# Antibody Fv against the RNA polymerase subunit Rpo5

A surface that mixes charged side chains, hydrophobic ones and exposed backbone poses a chemical problem: a binder must cover the nonpolar parts without burying polar groups unpartnered. That was the problem at this site on Rpo5, a DNA-directed RNA polymerase subunit from a Candidatus Woesearchaeota archaeon.

Target sequence: MPKTIKIQDHILVPKHVLLTKEEAQALFSKYNITPSQMPMISAKDPAIKELNAEVGDVIKVLRNSQTEKDAVFFRIVKAD

Starting Fv: VH: EVQLEQSGAELMKPGASVKISCKATGYTFTNFYMEWIKQRPGHSLEWIGEINLGSGKTYYNEKVKGKVTFTADASSNTAYMQLSSLTSEDSAVYYCARSRSIMQYWGQGTTLTVSS VL: DIELTQSPATLSVTPGDSVSLSCRASQSVLDFLHWYQQKSHESPRLLIKYASLLESGIPSRFSGSGSGTDFTLSINSVETEDFGVYFCQQDRVYSTTFGGGTKLDIK

Modelled complex:
């Protein structure tokens, strides 16, 4: 990379994806979970800084590990 | 800064149609939903419906079925709500609100008065 | 539709008092319940998301609690700028609905 490397492109950082409204609603329904049951992530966290996430948005975290292939985690955005 | 600017007050006669605009600035227009809310004097807020600004998909409150049409113009960052067959029951302040999950930013409101 | 019943309809207080506003749902909305403030001649302002998650820029004297059918908005040490009408809103199911509001007045 001639200028900068984005934090999301670093091999050790899991990919973070901002869910749409429909995706978040489907998540809550499919897994029978509520926003209060979700782990939180700061809107200013380097891993999601480029997503322009707002308080209450849902982040999907994708992991590639040798022990937990296709691992997926979810977080809700909070204010600092 | 995120701003929603609505069109000005309207004085209309029964049976007419009106189109209210909501112009968005300060964010990428198509990444969000536009919500529309009605508030009659001395009454609470009533959700009219929403439009996905990316896909154009709409959802309407069943109580307004056939009364309301949502559209959007991405090139002008403007959402529209058209009300048809106006009656005195349609006299209210109408708000647009931007959401991805929740209605975080609201327009200033558009006052509609329908009188004979 | 899910009915949201807010009580009291009006609450008269002196600045510095602490208050609690109630919102009750006709059926469970889990924690898909939000709170708004509307001052005279203004559009609503979002205060609390998902029952208890404080919106950016909202003073910490505001807090929310509850889940299911019973929810509370609390204001610790009311300031003169807090007078207005407070609405709860559910968005667990379509159509989304609002409560009737609680007017917070100066005594």
């Amino acid at each position: 990379m001639p200028k900068t490397i984005k934090i999301q492109d670093h091999i050790l950082v899991p990919k973070h994806v901002l869910l749409t409204k429909e995706e978040a609603q489907a998540l809550f329904s499919k897994y029978n979970i509520t926003p209060s049951q979700m782990p939180m992530i700061s809107a200013k966290d380097p891993a999601i800084k480029e997503l322009n996430a707002e308080v209450g948005d849902v982040i999907k975290v994708l992991r590639n590990s040798q022990t937990e292939k296709d691992a997926v985690f979810f977080r809700i955005v909070k204010a600092d | 800064e995120v701003q929603l600017e609505q069109s000005g007050a309207e004085l209309m006669k029964p049976g007419a149609s009106v189109k209210i605009s909501c112009k968005a600035t300060g964010y990428t227009f198509t990444n969000f939903y536009m919500e529309w809310i009605k508030q009659r004097p001395g009454h609470s807020l009533e959700w009219i419906g929403e439009i996905n600004l990316g896909s154009g998909k709409t959802y309407y409150n069943e109580k307004v079925k056939g009364k309301v049409t949502f559209t959007a113009d991405a090139s002008s960052n403007t959402a529209y709500m058209q009300l048809s067959s106006l009656t005195s029951e349609d006299s209210a302040v109408y708000y647009c609100a931007r959401s991805r999950s929740i209605m975080q930013y609201w327009g200033q409101g558009t006052t509609l008065t329908v009188s004979s | 539709d899910i009915e949201l019943t807010q009580s009291p309809a009006t609450l008269s207080v002196t600045p510095g008092d602490s208050v609690s506003l109630s919102c009750r749902a006709s059926q469970s909305v889990l924690d898909f319940l939000h709170w708004y403030q509307q001052k005279s001649h203004e559009s609503p302002r979002l205060l609390i998301k998902y029952a208890s998650l404080l919106e950016s820029g909202i003073p910490s004297r505001f807090s929310g609690s509850g889940s299911g059918t019973d929810f509370t908005l609390s204001i610790n040490s009311v300031e003169t700028e807090d007078f207005g009408v407070y609405f709860c809103q559910q968005d667990r199911v379509y159509s989304t609905t609002f409560g009737g509001g609680t007017k917070l007045d100066i005594k």

All structures and effects on binding were computed, and none was tested experimentally. Heavy- and light-chain residues carry the prefixes H: and L:, target residues carry none, and numbering runs sequentially along each chain rather than by an antibody scheme. Each round was built on, and compared with, the best design so far, called the parent sequence.

## Around Met40 and Lys21

Round 1 tried L:Leu53Asp in CDR-L2, where the leucine had rested against Met40. Following this substitution, the complex was predicted to be less stable. No reliable binding pose emerged, but a carboxylate would plausibly be a poor partner for a nonpolar methionine.

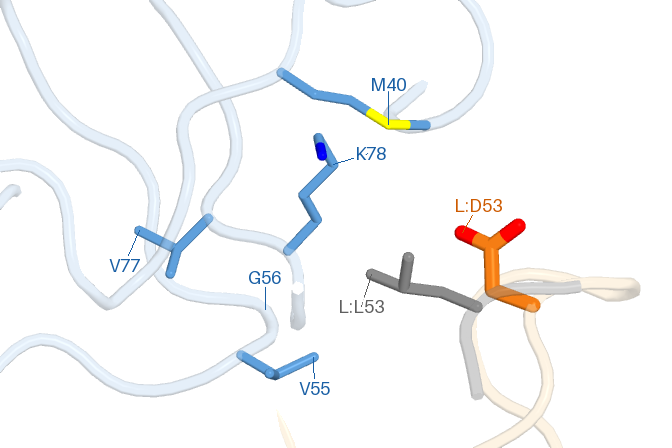
L:Leu53Asp near Met40, Val55 and Gly56, with the old side chain gray, the new one orange and target residues blue. Only one of the repeated predictions is pictured each time, with dashes for its possible hydrogen bonds; only those that persist from model to model count as bonds in the text.

Round 2 evaluated H:Tyr33Arg+H:Glu35Trp in CDR-H1. The tyrosine had lain against Lys21 and Glu22, hydrogen-bonding to the latter, and the glutamate had formed a salt bridge with Lys21. The resulting Fv was modeled as a looser binder than the parent sequence. Its placement was uncertain. Removing a negative charge and adding a positive one beside Lys21 may have hurt, though neither substitution was tried alone.

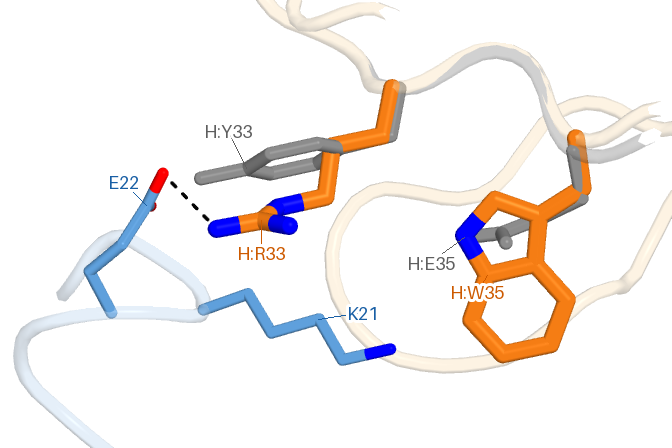
H:Tyr33Arg+H:Glu35Trp with Lys21 and Glu22.

## The light chain from Val55 to Phe28

Round 3 made L:Glu55Asp, shortening a CDR-L2 side chain that only grazed the target's Val55. This pushed predicted binding upward, and the variant became the parent sequence. The aspartate kept the same charge and marginal contact, so the contacts did not explain the gain.

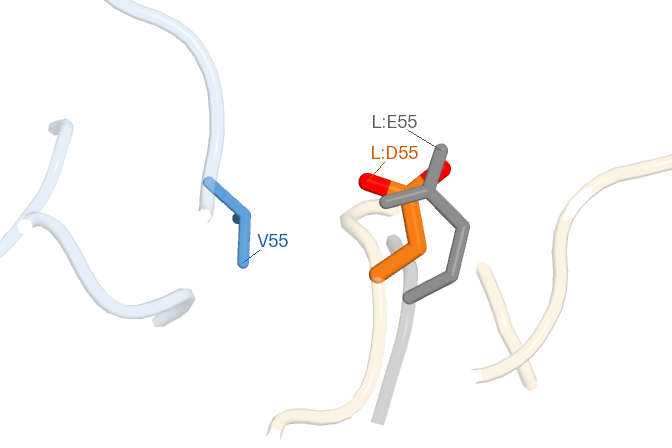
L:Glu55Asp beside the target's Val55.

Round 4 tried L:Tyr50Trp, at a CDR-L2 ring that sat against Pro35, Gly56 and Ile76. Predicted affinity for the variant went down. The model could not place it convincingly; the larger indole may have fitted this patch less well.

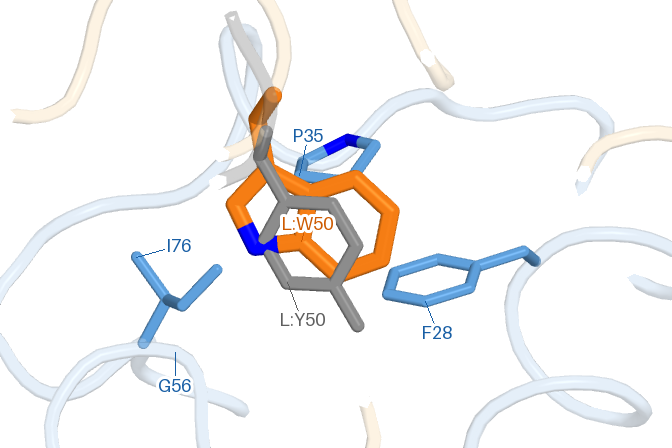
L:Tyr50Trp among Phe28, Pro35, Gly56 and Ile76.

Round 5 introduced L:Leu54Arg, where the leucine brushed Val55 and Ala79. By prediction, this likely made the Fv neither tighter nor looser, and the parent sequence stayed. Arginine brushed the same residues, suggesting a position peripheral enough to tolerate a charge.

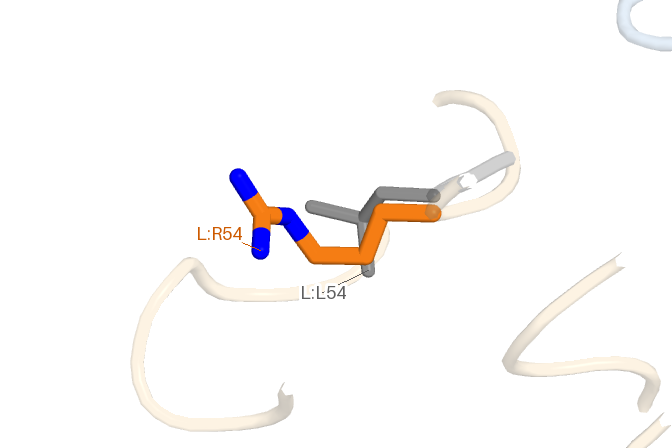
L:Leu54Arg, with no target residue close enough to be drawn.

Round 6 tried L:Phe32Arg in CDR-L1, replacing a ring that packed against Phe28 and Pro35. After this substitution, the modeled complex was less stable. No dependable pose was found. A flexible, charged side chain probably could not match an aromatic face against these nonpolar rings.

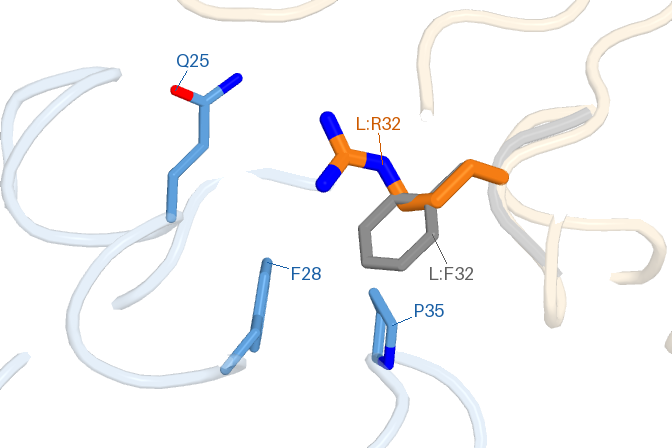
L:Phe32Arg near Gln25, Phe28 and Pro35.

Round 7 evaluated H:Tyr105Lys+L:Ser56Tyr. The tyrosine had only skimmed Glu54, and the serine Val55 and Ala79. The result was predicted to bind about as tightly as the parent sequence and was not kept. H:Lys105 made no lasting target contact, while L:Tyr56 settled against Ala43, Val55 and Ala79. Either both changes mattered little or their effects cancelled.

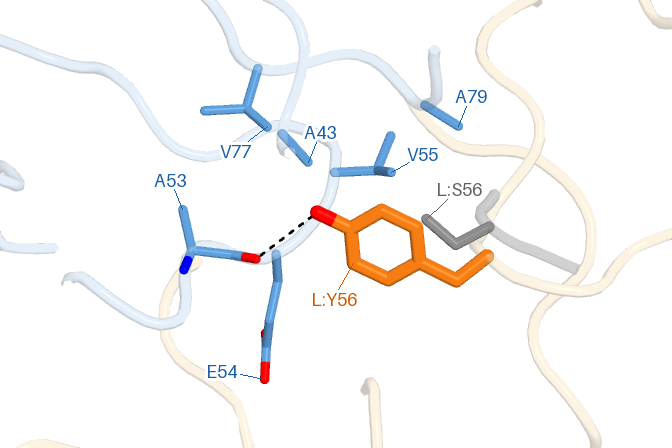
L:Ser56Tyr near Ala43, Val55 and Ala79.

## CDR-H3 between Asp57 and Lys21

Round 8 made H:Arg100Leu, at an arginine that lay against Asp57 and formed a salt bridge with it. The substitution pushed predicted binding sharply downward. The variant had no trustworthy pose. Leucine cannot pair with a carboxylate, so the salt bridge was probably a major anchor.

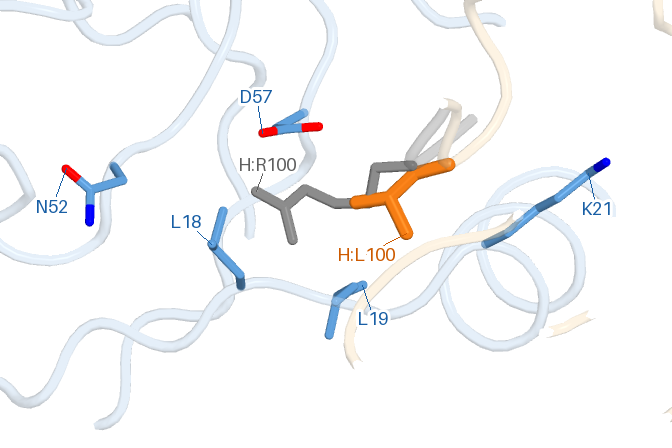
H:Arg100Leu laid onto the earlier design's pose, near Leu18, Asn52 and Asp57.

Round 9 tried H:Ser101Leu next door, where the serine barely reached Lys21 and Gly56. Predicted affinity went up, and this variant became the parent sequence. The leucine packed against Lys21 and Ala24. A lysine has a hydrocarbon stem beneath its charged tip, and leucine probably covered nonpolar surface that serine had been too small to use.

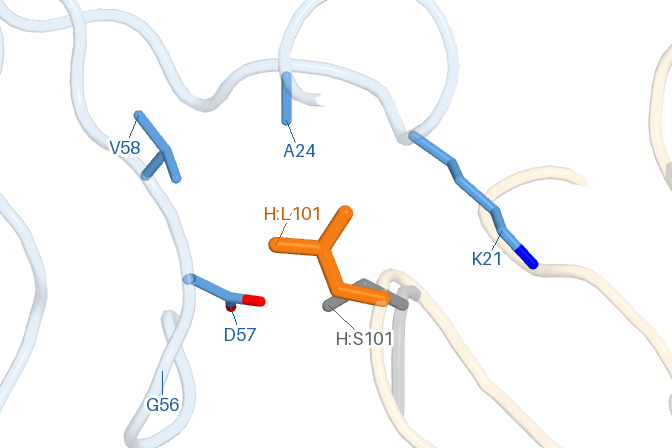
H:Ser101Leu near Lys21, Ala24 and Gly56.

## The patch around Pro35 and Ile76

Round 10 introduced L:Phe32Tyr, at a ring then contacting Phe28, Thr34 and Pro35. By prediction, this likely made the Fv a much tighter binder, and it was carried forward. Tyrosine kept the packing against Phe28 and Pro35 and hydrogen-bonded to the backbone of Ile33, while L:Arg92 gained a hydrogen bond to Asn32. Taken with the arginine result, this suggested a site that needed a ring and rewarded a hydroxyl at its tip.

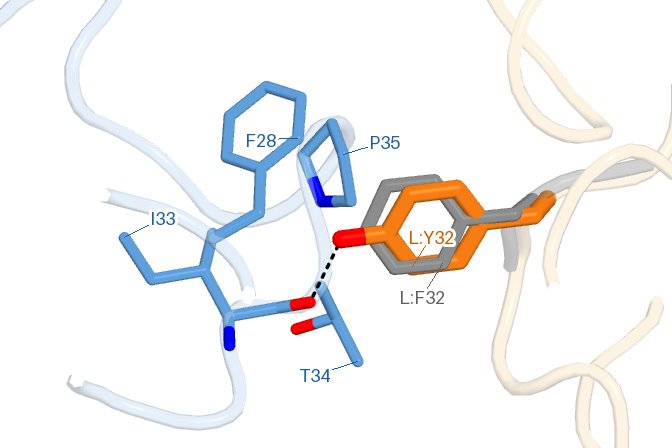
L:Phe32Tyr with Phe28, Ile33, Thr34 and Pro35.

Round 11 repeated L:Tyr50Trp in the updated parent sequence, where the tyrosine still touched Pro35, Gly56 and Ile76. Following the substitution, the complex was again predicted to be less stable. This time a pose was obtained, with tryptophan against Phe28, Pro35 and Ile76 and hydrogen-bonded to the Gly56 backbone. These plausible contacts did not explain the loss, although the ring's bulk may have carried a cost.

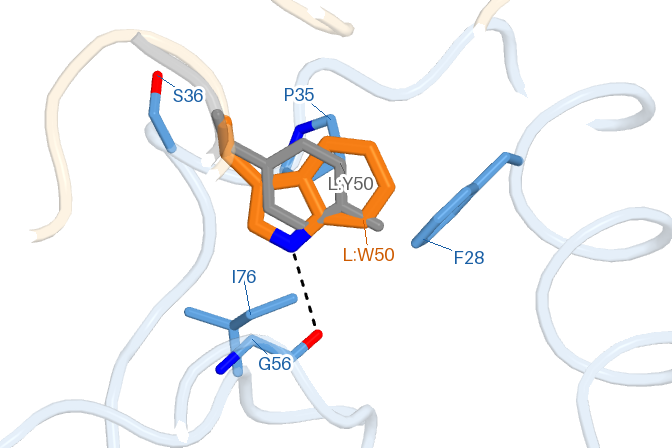
L:Tyr50Trp with Phe28, Pro35, Ser36, Gly56 and Ile76.

Round 12 evaluated L:Leu53Lys, with the leucine now nestled against both Met40 and Ile76. The resulting Fv was modeled as a far looser binder than the parent sequence. It could not be positioned with confidence. Since both a negative and a positive side chain had fared poorly here, the likely problem was charge of either sign against a hydrophobic surface.

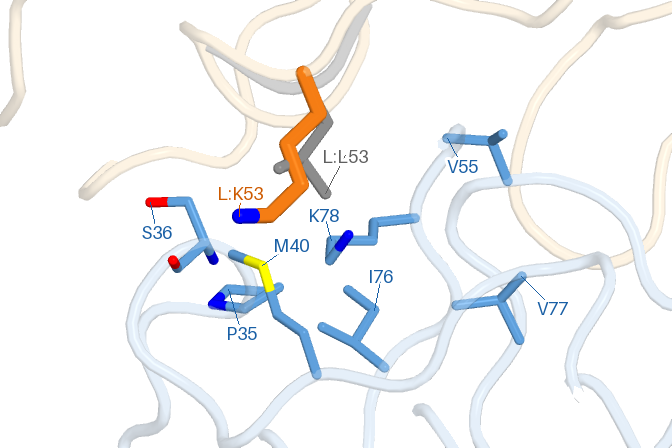
L:Leu53Lys laid onto the earlier design's pose, near Met40, Ile76 and Lys78.

Round 13 combined L:Tyr50Lys+L:Tyr94Asn. L:Tyr50 had covered Pro35, Gly56 and Ile76, whereas L:Tyr94 in CDR-L3 made only glancing contact with Lys21 and Gln25. Together they pushed predicted binding steeply downward. No clear pose resulted. Trading the well-packed ring for a charge seemed the likelier cause, but the pair could not be separated.

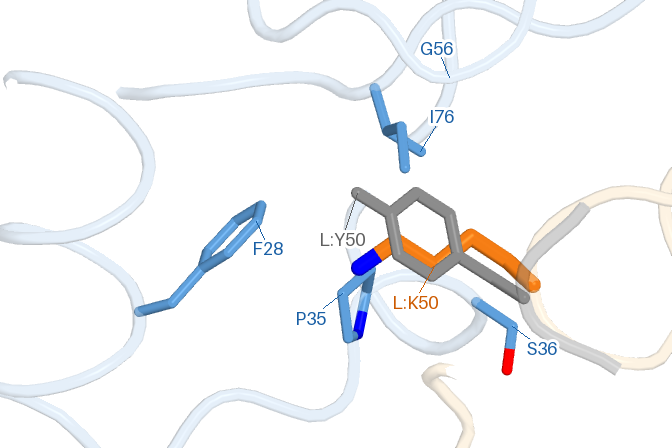
L:Tyr50Lys laid onto the earlier design's pose, near Pro35, Gly56 and Ile76.

Round 14 tried L:Tyr32Phe+L:Leu53Met. The tyrosine had packed against Phe28 and Pro35 and bonded to the Ile33 backbone, and the leucine had touched Met40 and Ile76. Predicted affinity for the variant fell a long way. Phenylalanine kept the packing, but the Ile33 hydrogen bond vanished, as did that between L:Arg92 and Asn32, although L:Asp31 gained one to Thr34. Methionine touched Val55 and Ile76 and left Met40. Undoing round 10 could account for much of the fall, leaving methionine's own effect unknown.

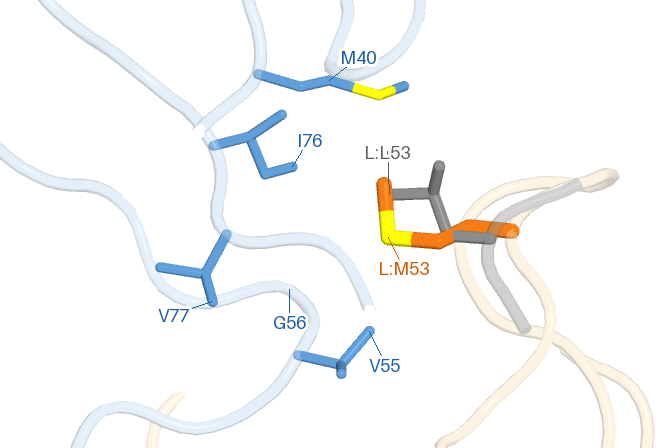
L:Leu53Met near Met40, Val55 and Ile76.

## Framework and CDR-L2 at Val55

Round 15 made L:Lys49Leu+L:Leu54Val. The framework lysine had leaned on Val55 and hydrogen-bonded to its backbone, while the leucine only grazed Val55 and Ala79. By prediction, the pair likely made the Fv a tighter binder, and both were kept. L:Leu49 still packed against Val55, without the hydrogen bond, L:Val54 remained marginal, and L:Leu53 gained contact with Ser36. A nonpolar neighbor may have suited Val55 better than a partly buried charge, but neither substitution was isolated.

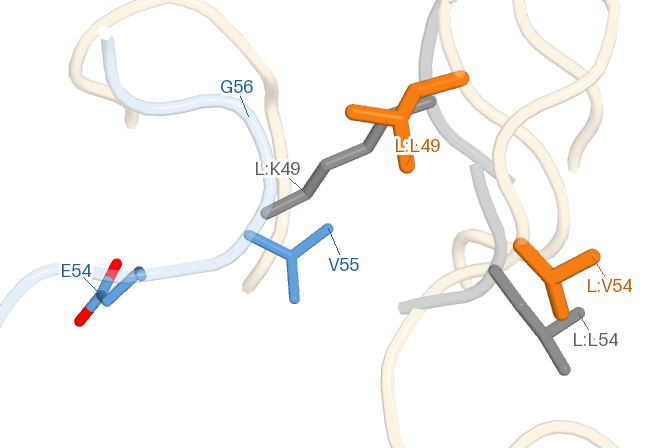
L:Lys49Leu+L:Leu54Val near the target's Glu54, Val55 and Gly56.

## The assembled interface

The round 15 design was the best overall, carrying H:Ser101Leu+L:Phe32Tyr+L:Lys49Leu+L:Leu54Val+L:Glu55Asp. Its interface was modeled with confidence, and it was predicted to bind far better than the starting Fv.

Final Fv: VH: EVQLEQSGAELMKPGASVKISCKATGYTFTNFYMEWIKQRPGHSLEWIGEINLGSGKTYYNEKVKGKVTFTADASSNTAYMQLSSLTSEDSAVYYCARSRLIMQYWGQGTTLTVSS VL: DIELTQSPATLSVTPGDSVSLSCRASQSVLDYLHWYQQKSHESPRLLILYASLVDSGIPSRFSGSGSGTDFTLSINSVETEDFGVYFCQQDRVYSTTFGGGTKLDIK

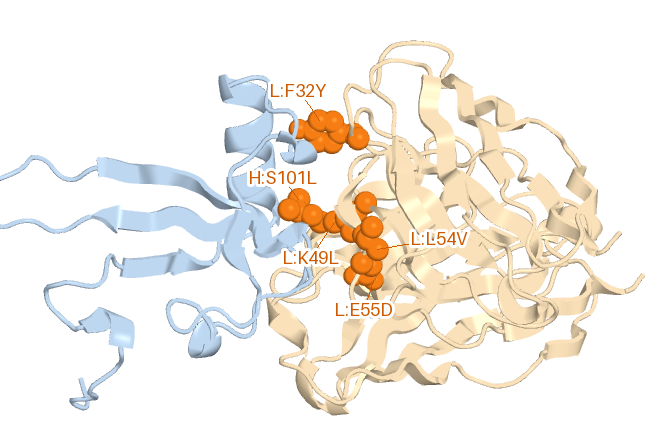
The whole final complex, with the target pale blue, the binder pale orange and side chains that differ from the start as orange spheres.

## What the site asked of a binder

The predictions favored complementary charges on the heavy chain. H:Arg100 opposite Asp57 had the clearest support. H:Glu35 and H:Glu50 paired with Lys21, H:Arg98 with Glu54, and H:Tyr33 hydrogen-bonded to Glu22, though none of these was varied alone. Beside the charges, a hydrophobic side chain such as H:Leu101 was favored against Lys21 and Ala24.

On the light chain, the predictions favored aromatic and aliphatic side chains over the nonpolar patch: L:Tyr32 against Phe28 and Pro35 with its hydroxyl reaching the Ile33 backbone, L:Tyr50 against Pro35 and Ile76, and L:Leu53 against Met40. L:Leu49 against Val55 was favored as part of a pair, and L:Asp55 for reasons that stayed unclear.

The changes to avoid, by these predictions, were removing the partner of Asp57, enlarging L:Tyr50 to tryptophan, and placing charge at L:32, L:53 or probably L:50, all of which faced the target's hydrophobic patch.